# Recognition of a RidA family protein by a helical minibinder

The starting design was a 66-residue minibinder that laid two helices against a patch of helix and loop on its target, a RidA family protein. All structures and binding outcomes described here were predicted by computer, and none was measured.

Target sequence: MKSRVQTFTPPNTPTPIGPYHHVAKVGDQIWIGGTAGVDPATGTLAGPDVGAQTRQILKSFAVMLAAAGSDLDHVTHVNIFLREMSDFDAMNSAYVEMMGDHRPARTVIAVRELPKPGVLLTMNLTAVTRLP

Starting design: DENEMTREEFRSAVNQLASLLLKHLRAAEDADGGESLEQVAASMLSDAPYMEWLIRRIRRYLRAHA

This is the structural model for those sequences.
């Protein structure tokens, strides 16, 4: 391959809304771009509440990580962008439920706007591949 | 993996897996034609890597407490 940087968008993930792929990979290093809680089967938000959207994001991350030879146990950092900081507890409750016992580095901020109507949060992450 | 799952986290993982399985079972039983079944399959495939990850963590817990 001519570039060290692989990029791709696995099937069964939300359609990217711009000129990017969901996954970038260099050797064992993985970056996953901004992801909203869109159900890839329907193309619509998984639900109207931040909990439903959080759970869907993490399920979509599981798809993207698997396609990169990784999983949720190998996430190194998660960025979380909330429309409203008042959603923090509900987001965090769903996040803790879904992430199990893994505790990667994490950053949570509130932002003025997100790129899709009805979206209450997006996330991105970095990860490493599983050991052979 | 250095983090050990607590019993509460194990219970949560089992409950989540059961919920997802039940969701897809009910959707498949309610499917009424080829197109509906294709949508159910697509939904299963989009949840499958997370379900696999839950299974791996459940297996790890059971091995550690055998």
């Amino acid at each position: 391959m001519k570039s060290r940087v692989q990029t791709f968008t696995p099937p069964n993930t939300p359609t990217p809304i711009g000129p990017y792929h969901h996954v970038a990979k260099v050797g064992d290093q993985i970056w996953i771009g901004g992801t909203a809680g869109v159900d890839p089967a329907t193309g619509t938000l998984a639900g109207p509440d931040v909990g439903a959207q959080t759970r869907q994001i993490l399920k979509s991350f599981a798809v993207m990580l698997a396609a990169a030879g990784s999983d949720l146990d190998h996430v190194t950092h998660v960025n979380i962008f909330l429309r409203e900081m008042s959603d923090f507890d509900a987001m965090n409750s769903a996040y803790v439920e879904m992430m199990g016992d893994h505790r990667p580095a994490r950053t949570v901020i509130a932002v003025r706007e997100l790129p899709k109507p009805g979206v209450l949060l997006t996330m991105n992450l970095t990860a490493v591949t599983r050991l052979p | 993996d250095e983090n050990e799952m607590t019993r509460e986290e194990f219970r949560s993982a089992v409950n989540q897996l059961a919920s997802l399985l039940l969701k897809h079972l009910r959707a498949a039983e309610d499917a009424d034609g080829g197109e509906s079944l294709e949508q159910v399959a697509a939904s299963m495939l989009s949840d499958a890597p997370y379900m696999e990850w839950l299974i791996r963590r459940i297996r790890r817990y059971l091995r550690a407490h055998a």

The binder's second helix made most of the contacts. Its P49, Y50 and W53 covered a largely nonpolar target surface that included A62, V63, L72, M98 and M99. At one end, binder D47 paired with target K59; at the other, binder R56, R57 and R60 met the target's acidic D71, D73 and D101. From the first helix, Q16 hydrogen-bonded to the backbone of target E97.

Each variant was made from the best design so far, called the parent sequence. All edited positions belong to the binder.

## 1. S36E

S36, in the second helix, had no lasting contact with the target. Predicted binding strength for the variant was higher than for the parent sequence, and S36E was carried forward. The glutamate found no steady partner either, so the contacts did not explain the gain.

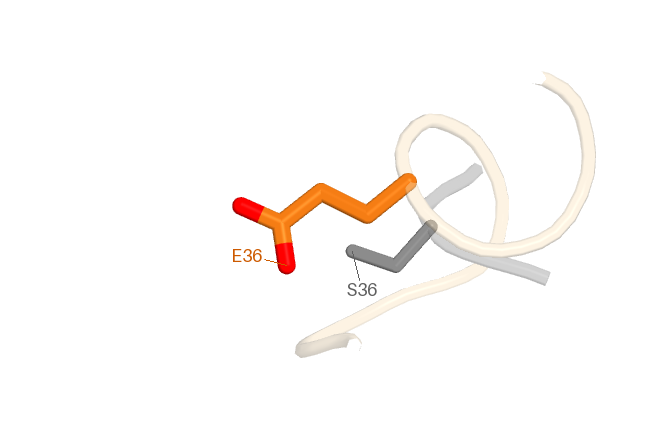
S36E, with the old side chain gray and the new one orange; target residues, blue in other close-ups, are too distant to appear. Here and below, any dashes link polar atoms that lie close in one sampled model; the text counts only contacts that most of the models share.

## 2. E9V, L45D and R56L

In the first helix, E9 lay against the like-charged target D101. In the second, L45 grazed target N12 and V63, and R56 formed a salt bridge with target D71. In this variant the modelled interaction was weakened, and the edits were dropped. The binder could not be placed reliably. The lost salt bridge or a new charge beside nonpolar V63 may have contributed.

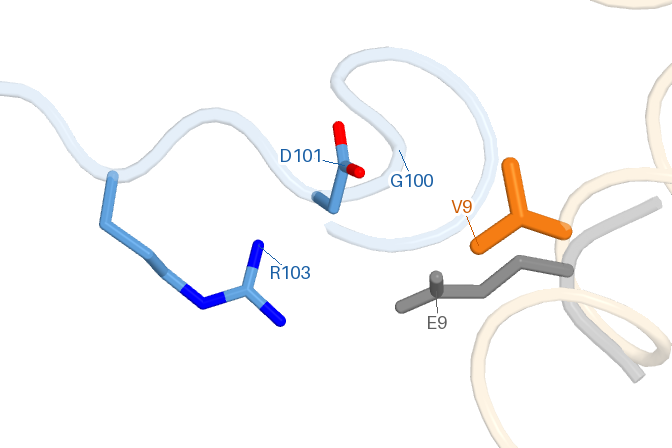
E9V beside target G100, D101 and R103.

## 3. N3P, E4P and Y50F

N3 and E4, in the N-terminal loop, brushed target D101. Y50 nestled among target K59, A62, L72 and M98 and hydrogen-bonded to the M98 backbone. With these edits, the complex was predicted to weaken greatly, and the parent sequence stood. No clear binding mode emerged. Phenylalanine lacks tyrosine's hydroxyl and prolines restrict the backbone, but these effects could not be separated.

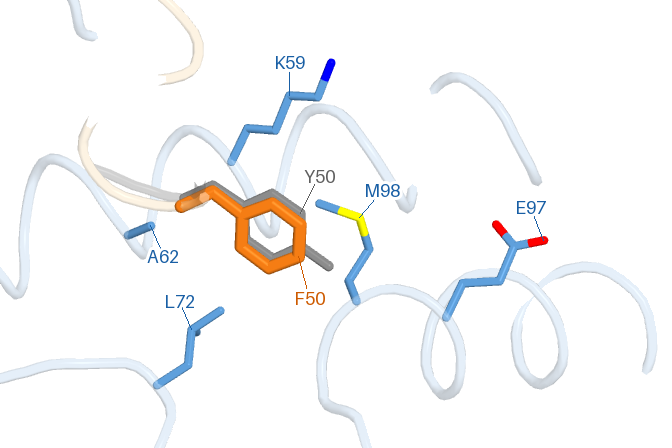
Y50F among target K59, A62, L72, E97 and M98.

## 4. M5V

Loop residue M5 made only glancing contact with target D101. Computed binding strength was lower than for the parent sequence, and the variant was set aside. Its position on the target was uncertain, and so slight an original contact offered little explanation.

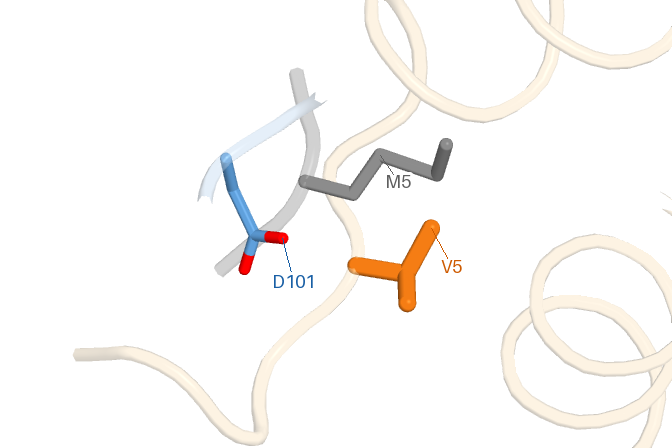
M5V next to target D101.

## 5. Q16E, S46R and R60N

Q16 hydrogen-bonded to the backbone of target E97. In the second helix, S46 rested on target N12 and P40, and R60 paired with target D73. In this variant the predicted interaction was greatly weakened, and no edit was kept. There was no dependable arrangement to inspect, but each edit had a plausible cost: an acid beside E97, a bulky residue near P40, and a lost charge opposite D73.

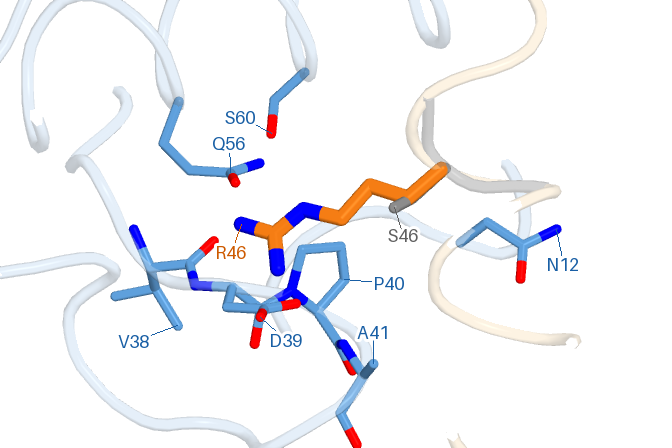
S46R, overlaid on the parent's pose, near target N12, D39, P40 and Q56.

## 6. Y50I

Y50 set its ring against the target's helical K59, A62 and M98 and the loop residue L72. Owing to Y50I, the modelled complex weakened sharply, so tyrosine stayed. The variant had no well-defined placement. A shorter, branched side chain probably could neither fill the same space nor offer a polar tip.

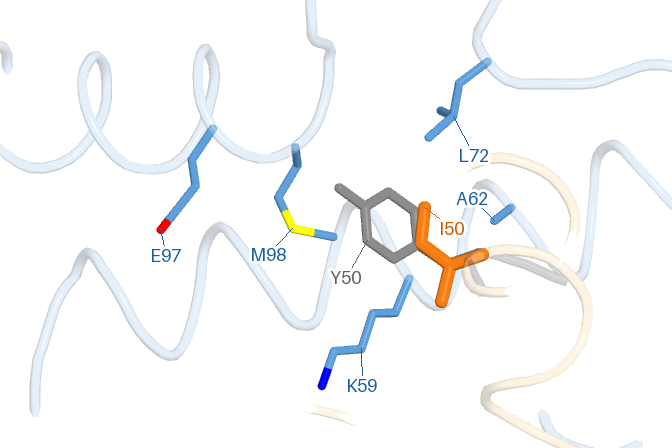
Y50I with target K59, A62, L72, E97 and M98.

## 7. Y50W

The same tyrosine combined aromatic packing with a hydrogen bond to the backbone of target M98. Expected binding strength for Y50W was far lower than for the parent sequence, which was retained. No trustworthy contacts could be assigned. An aromatic ring was apparently not enough, perhaps because the broader indole fitted poorly.

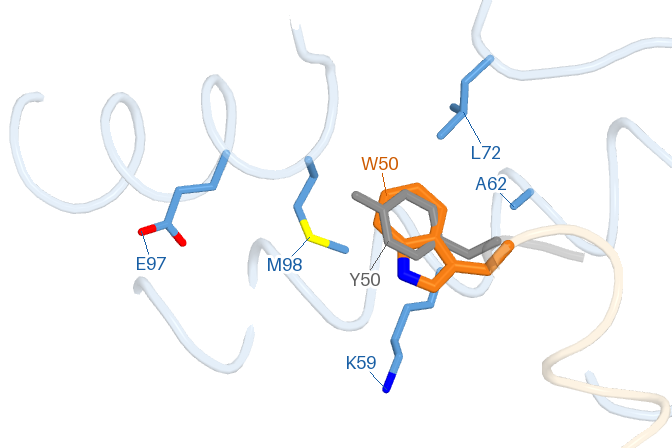
Y50W amid target K59, A62, L72, E97 and M98.

## 8. R56Y

R56 bridged to target D71 while lying near the like-charged target R130. In the R56Y variant the computed interaction was weakened, and arginine remained. Tyrosine only skimmed target D73, although binder R60 gained a salt bridge to target D101. The pairing with D71 seemed worth more than any relief from repulsion by R130.

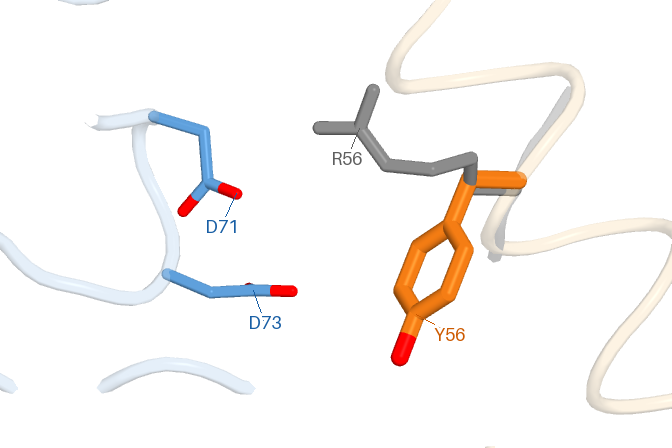
R56Y opposite target D71 and D73.

## 9. L20R

L20, in the first helix, lightly touched target K59. With L20R, the predicted complex became much weaker, and the edit was discarded. The binder's placement was unresolved. Arginine may have been repelled by K59, already close to binder K23, or may have disturbed packing between the binder's helices.

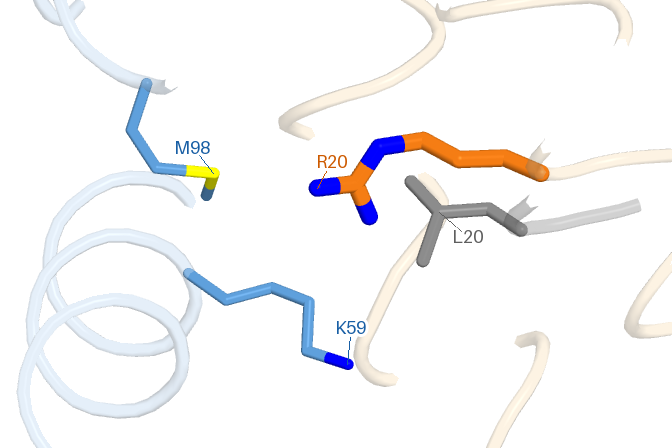
L20R near target K59 and M98.

## 10. E9I, Q39F and R57E

E9 sat against target D101, Q39 in the second helix grazed target A41, and R57 formed salt bridges with target D73 and D101. Predicted binding strength fell far below that of the parent sequence, and the edits were abandoned. No reliable geometry resulted. Reversing a charge between two aspartates was a likely cause, though R57E was not tested alone.

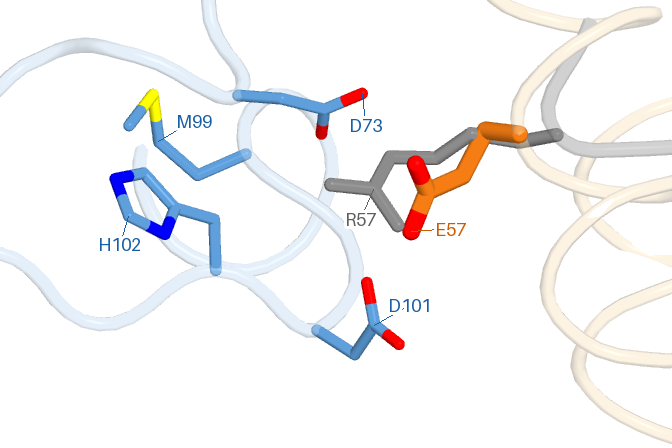
R57E, overlaid on the parent's pose, with target D73, M99, D101 and H102.

## 11. E9S

E9 held its negative charge against D101 in a target loop. In the E9S variant the modelled interaction was strengthened, and this became the parent sequence. Serine made only light contact with target G100 and D101, while binder R57 lost its salt bridges to target D73 and D101. A small polar residue probably helped by relieving repulsion. Valine and isoleucine had also removed the charge, but alongside other edits that could have masked a benefit.

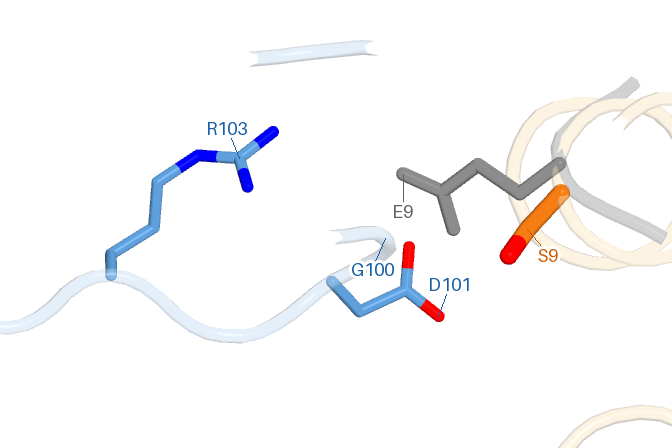
E9S beside target G100, D101 and R103.

## 12. S46A

S46 lay against the target's loop residues N12 and P40. After S46A, the complex was predicted to hold about as well as before, and the parent sequence was unchanged. Alanine still rested on P40, suggesting that the serine hydroxyl added little.

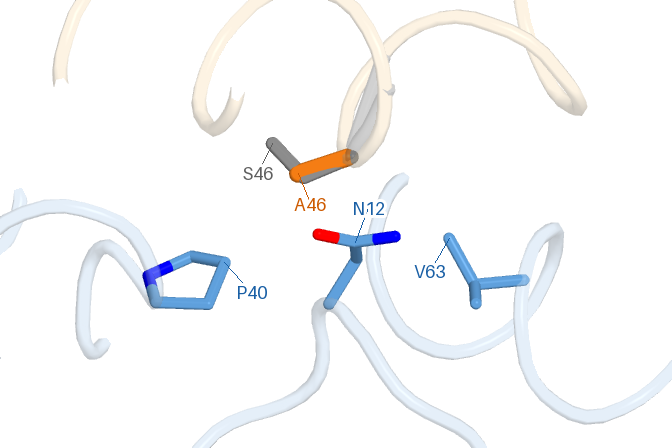
S46A with target N12, P40 and V63.

## 13. Y50Q

Y50 still lay among target K59, A62, L72 and M98, hydrogen-bonded to the M98 backbone. Computed binding strength for Y50Q was much lower than for the parent sequence, and the edit was rejected. No convincing placement was found. Glutamine can donate a hydrogen bond, but presumably could not replace the ring's flat packing surface.

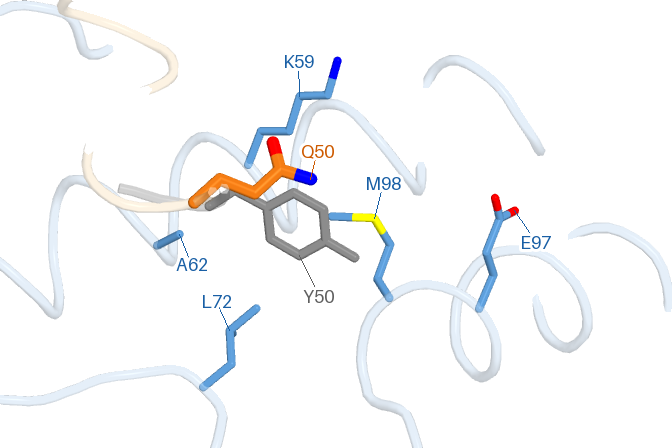
Y50Q among target K59, A62, L72, E97 and M98.

## 14. E2L, M5V and W53L

Neither E2 nor M5 had a steady target partner in this parent sequence. W53 covered target D71, L72, D73 and M99 and hydrogen-bonded to D73. In this variant the predicted interaction was strengthened, and all three edits were carried forward.

Binder L2 now lay against target D73 and H74, V5 brushed target D101, and the unedited T6 settled on D101 with backbone and side-chain hydrogen bonds. L53 kept contact with target D71, L72 and D73. Binder Y50 lost its packing against target K59 and A62 and its hydrogen bond to M98. A better-engaged N-terminal loop may have outweighed the losses, but no single edit could be credited. M5V, unfavorable alone earlier, was at least tolerated in this setting.

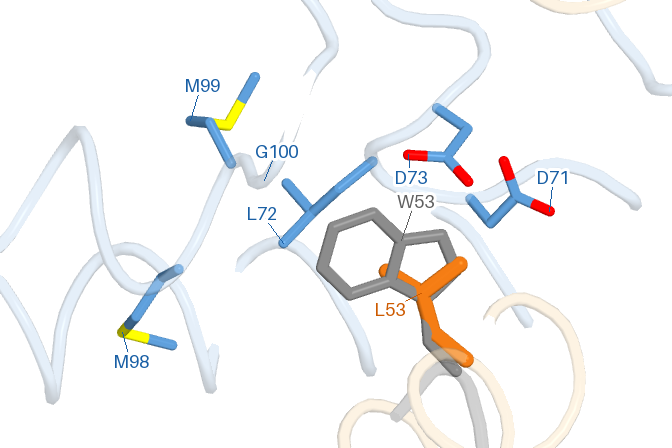
W53L against target D71, L72, D73 and M99.

## 15. L22R, E38R and S46A

L22 in the first helix and E38 in the second had no persistent target contacts, and S46 now only skimmed target N12, P40, K59 and V63. With these edits, the modelled complex stayed about as strong, and the parent sequence was retained. Neither arginine engaged the target and alanine made the same faint contacts, consistent with the neutral result.

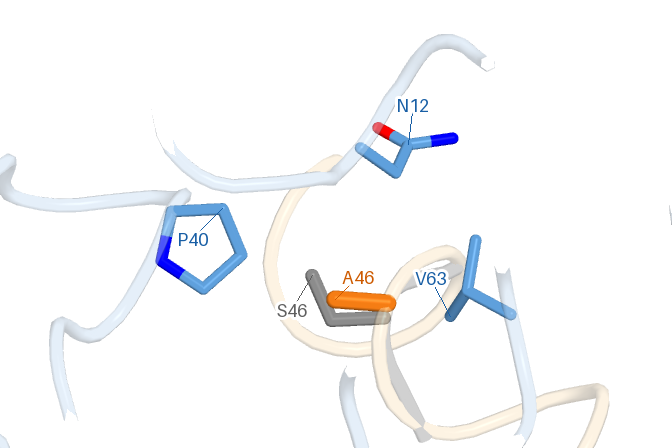
S46A near target N12, P40 and V63.

## 16. N3V, N15R and S46A

N3 grazed target D101 and H102, N15 in the first helix had no steady partner, and S46 lightly touched the target around P40. Predicted binding strength was higher than for the parent sequence, and the edits were adopted.

V3 packed against target D101, A46 against target P40, and binder Y50 regained contact with target K59. R15 remained unengaged. Since S46A had been neutral alone, closer loop packing by V3 was a plausible contributor, although no variant isolated it.

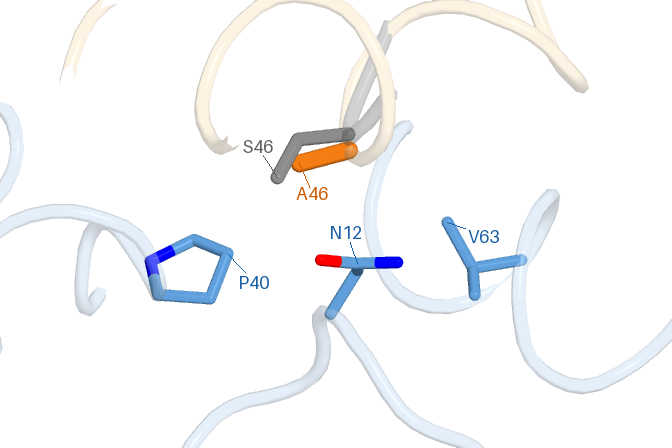
S46A alongside target N12, P40 and V63.

## 17. D1S, L22R and E35A

The terminal D1 just reached target L131, while the helical L22 and E35 made no lasting target contact. In this variant the computed interaction was preserved, and the parent sequence stood. None of the new residues held on to the target, which suggested that these positions mattered little to recognition.

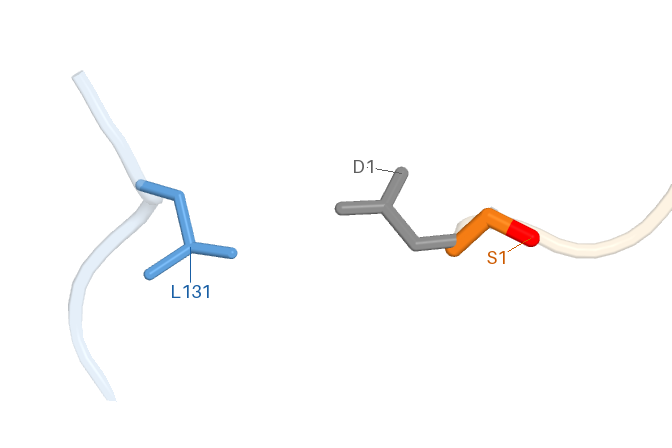
D1S near target L131.

## The resulting design and the target's preferences

The best design was variant 16, predicted to bind far better than the starting design. It carried E2L, N3V, M5V, E9S, N15R, S36E, S46A and W53L, and its interface was modelled with confidence.

Final design: DLVEVTRESFRSAVRQLASLLLKHLRAAEDADGGEELEQVAASMLADAPYMELLIRRIRRYLRAHA

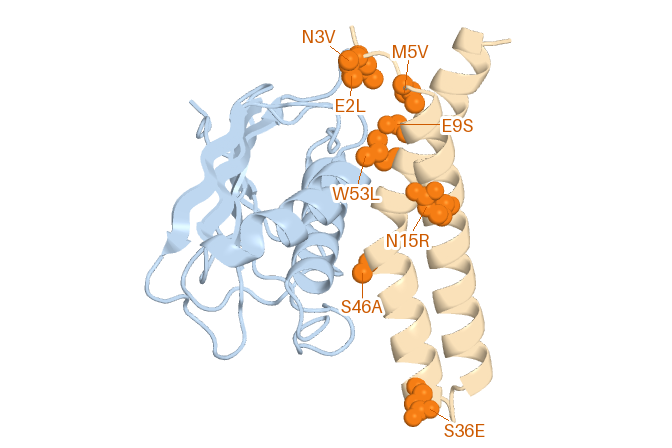
The whole final complex, with the target pale blue, the binder pale orange, and side chains that differ from the start as orange spheres.

The predictions favored tyrosine at binder position 50, against target K59, L72 and M98. Its overall fit seemed more important than its hydrogen bond, which the final design lacked. Around it, binder P49 covered target A62, V63 and A66, leucine sufficed at 53, and a small serine or alanine at 46 suited target P40. Binder D47 paired with target K59 and Q16 bonded to the backbone of target E97, though neither these nor P49 was tested alone.

Toward the target's acidic loop, the predictions favored keeping arginines: binder R56 for target D71, and R57 and R60 for target D73, with only R56 examined in isolation. Beside target D101 they favored uncharged residues, with binder S9 and T6 supplying hydrogen bonds and V3 packing, while binder L2 rested on target D73 and H74. They argued against replacing Y50 or R56 and against arginine at 20. Less certainly, they also disfavored acids at 16, 45 or 57 and a bulky side chain at 46.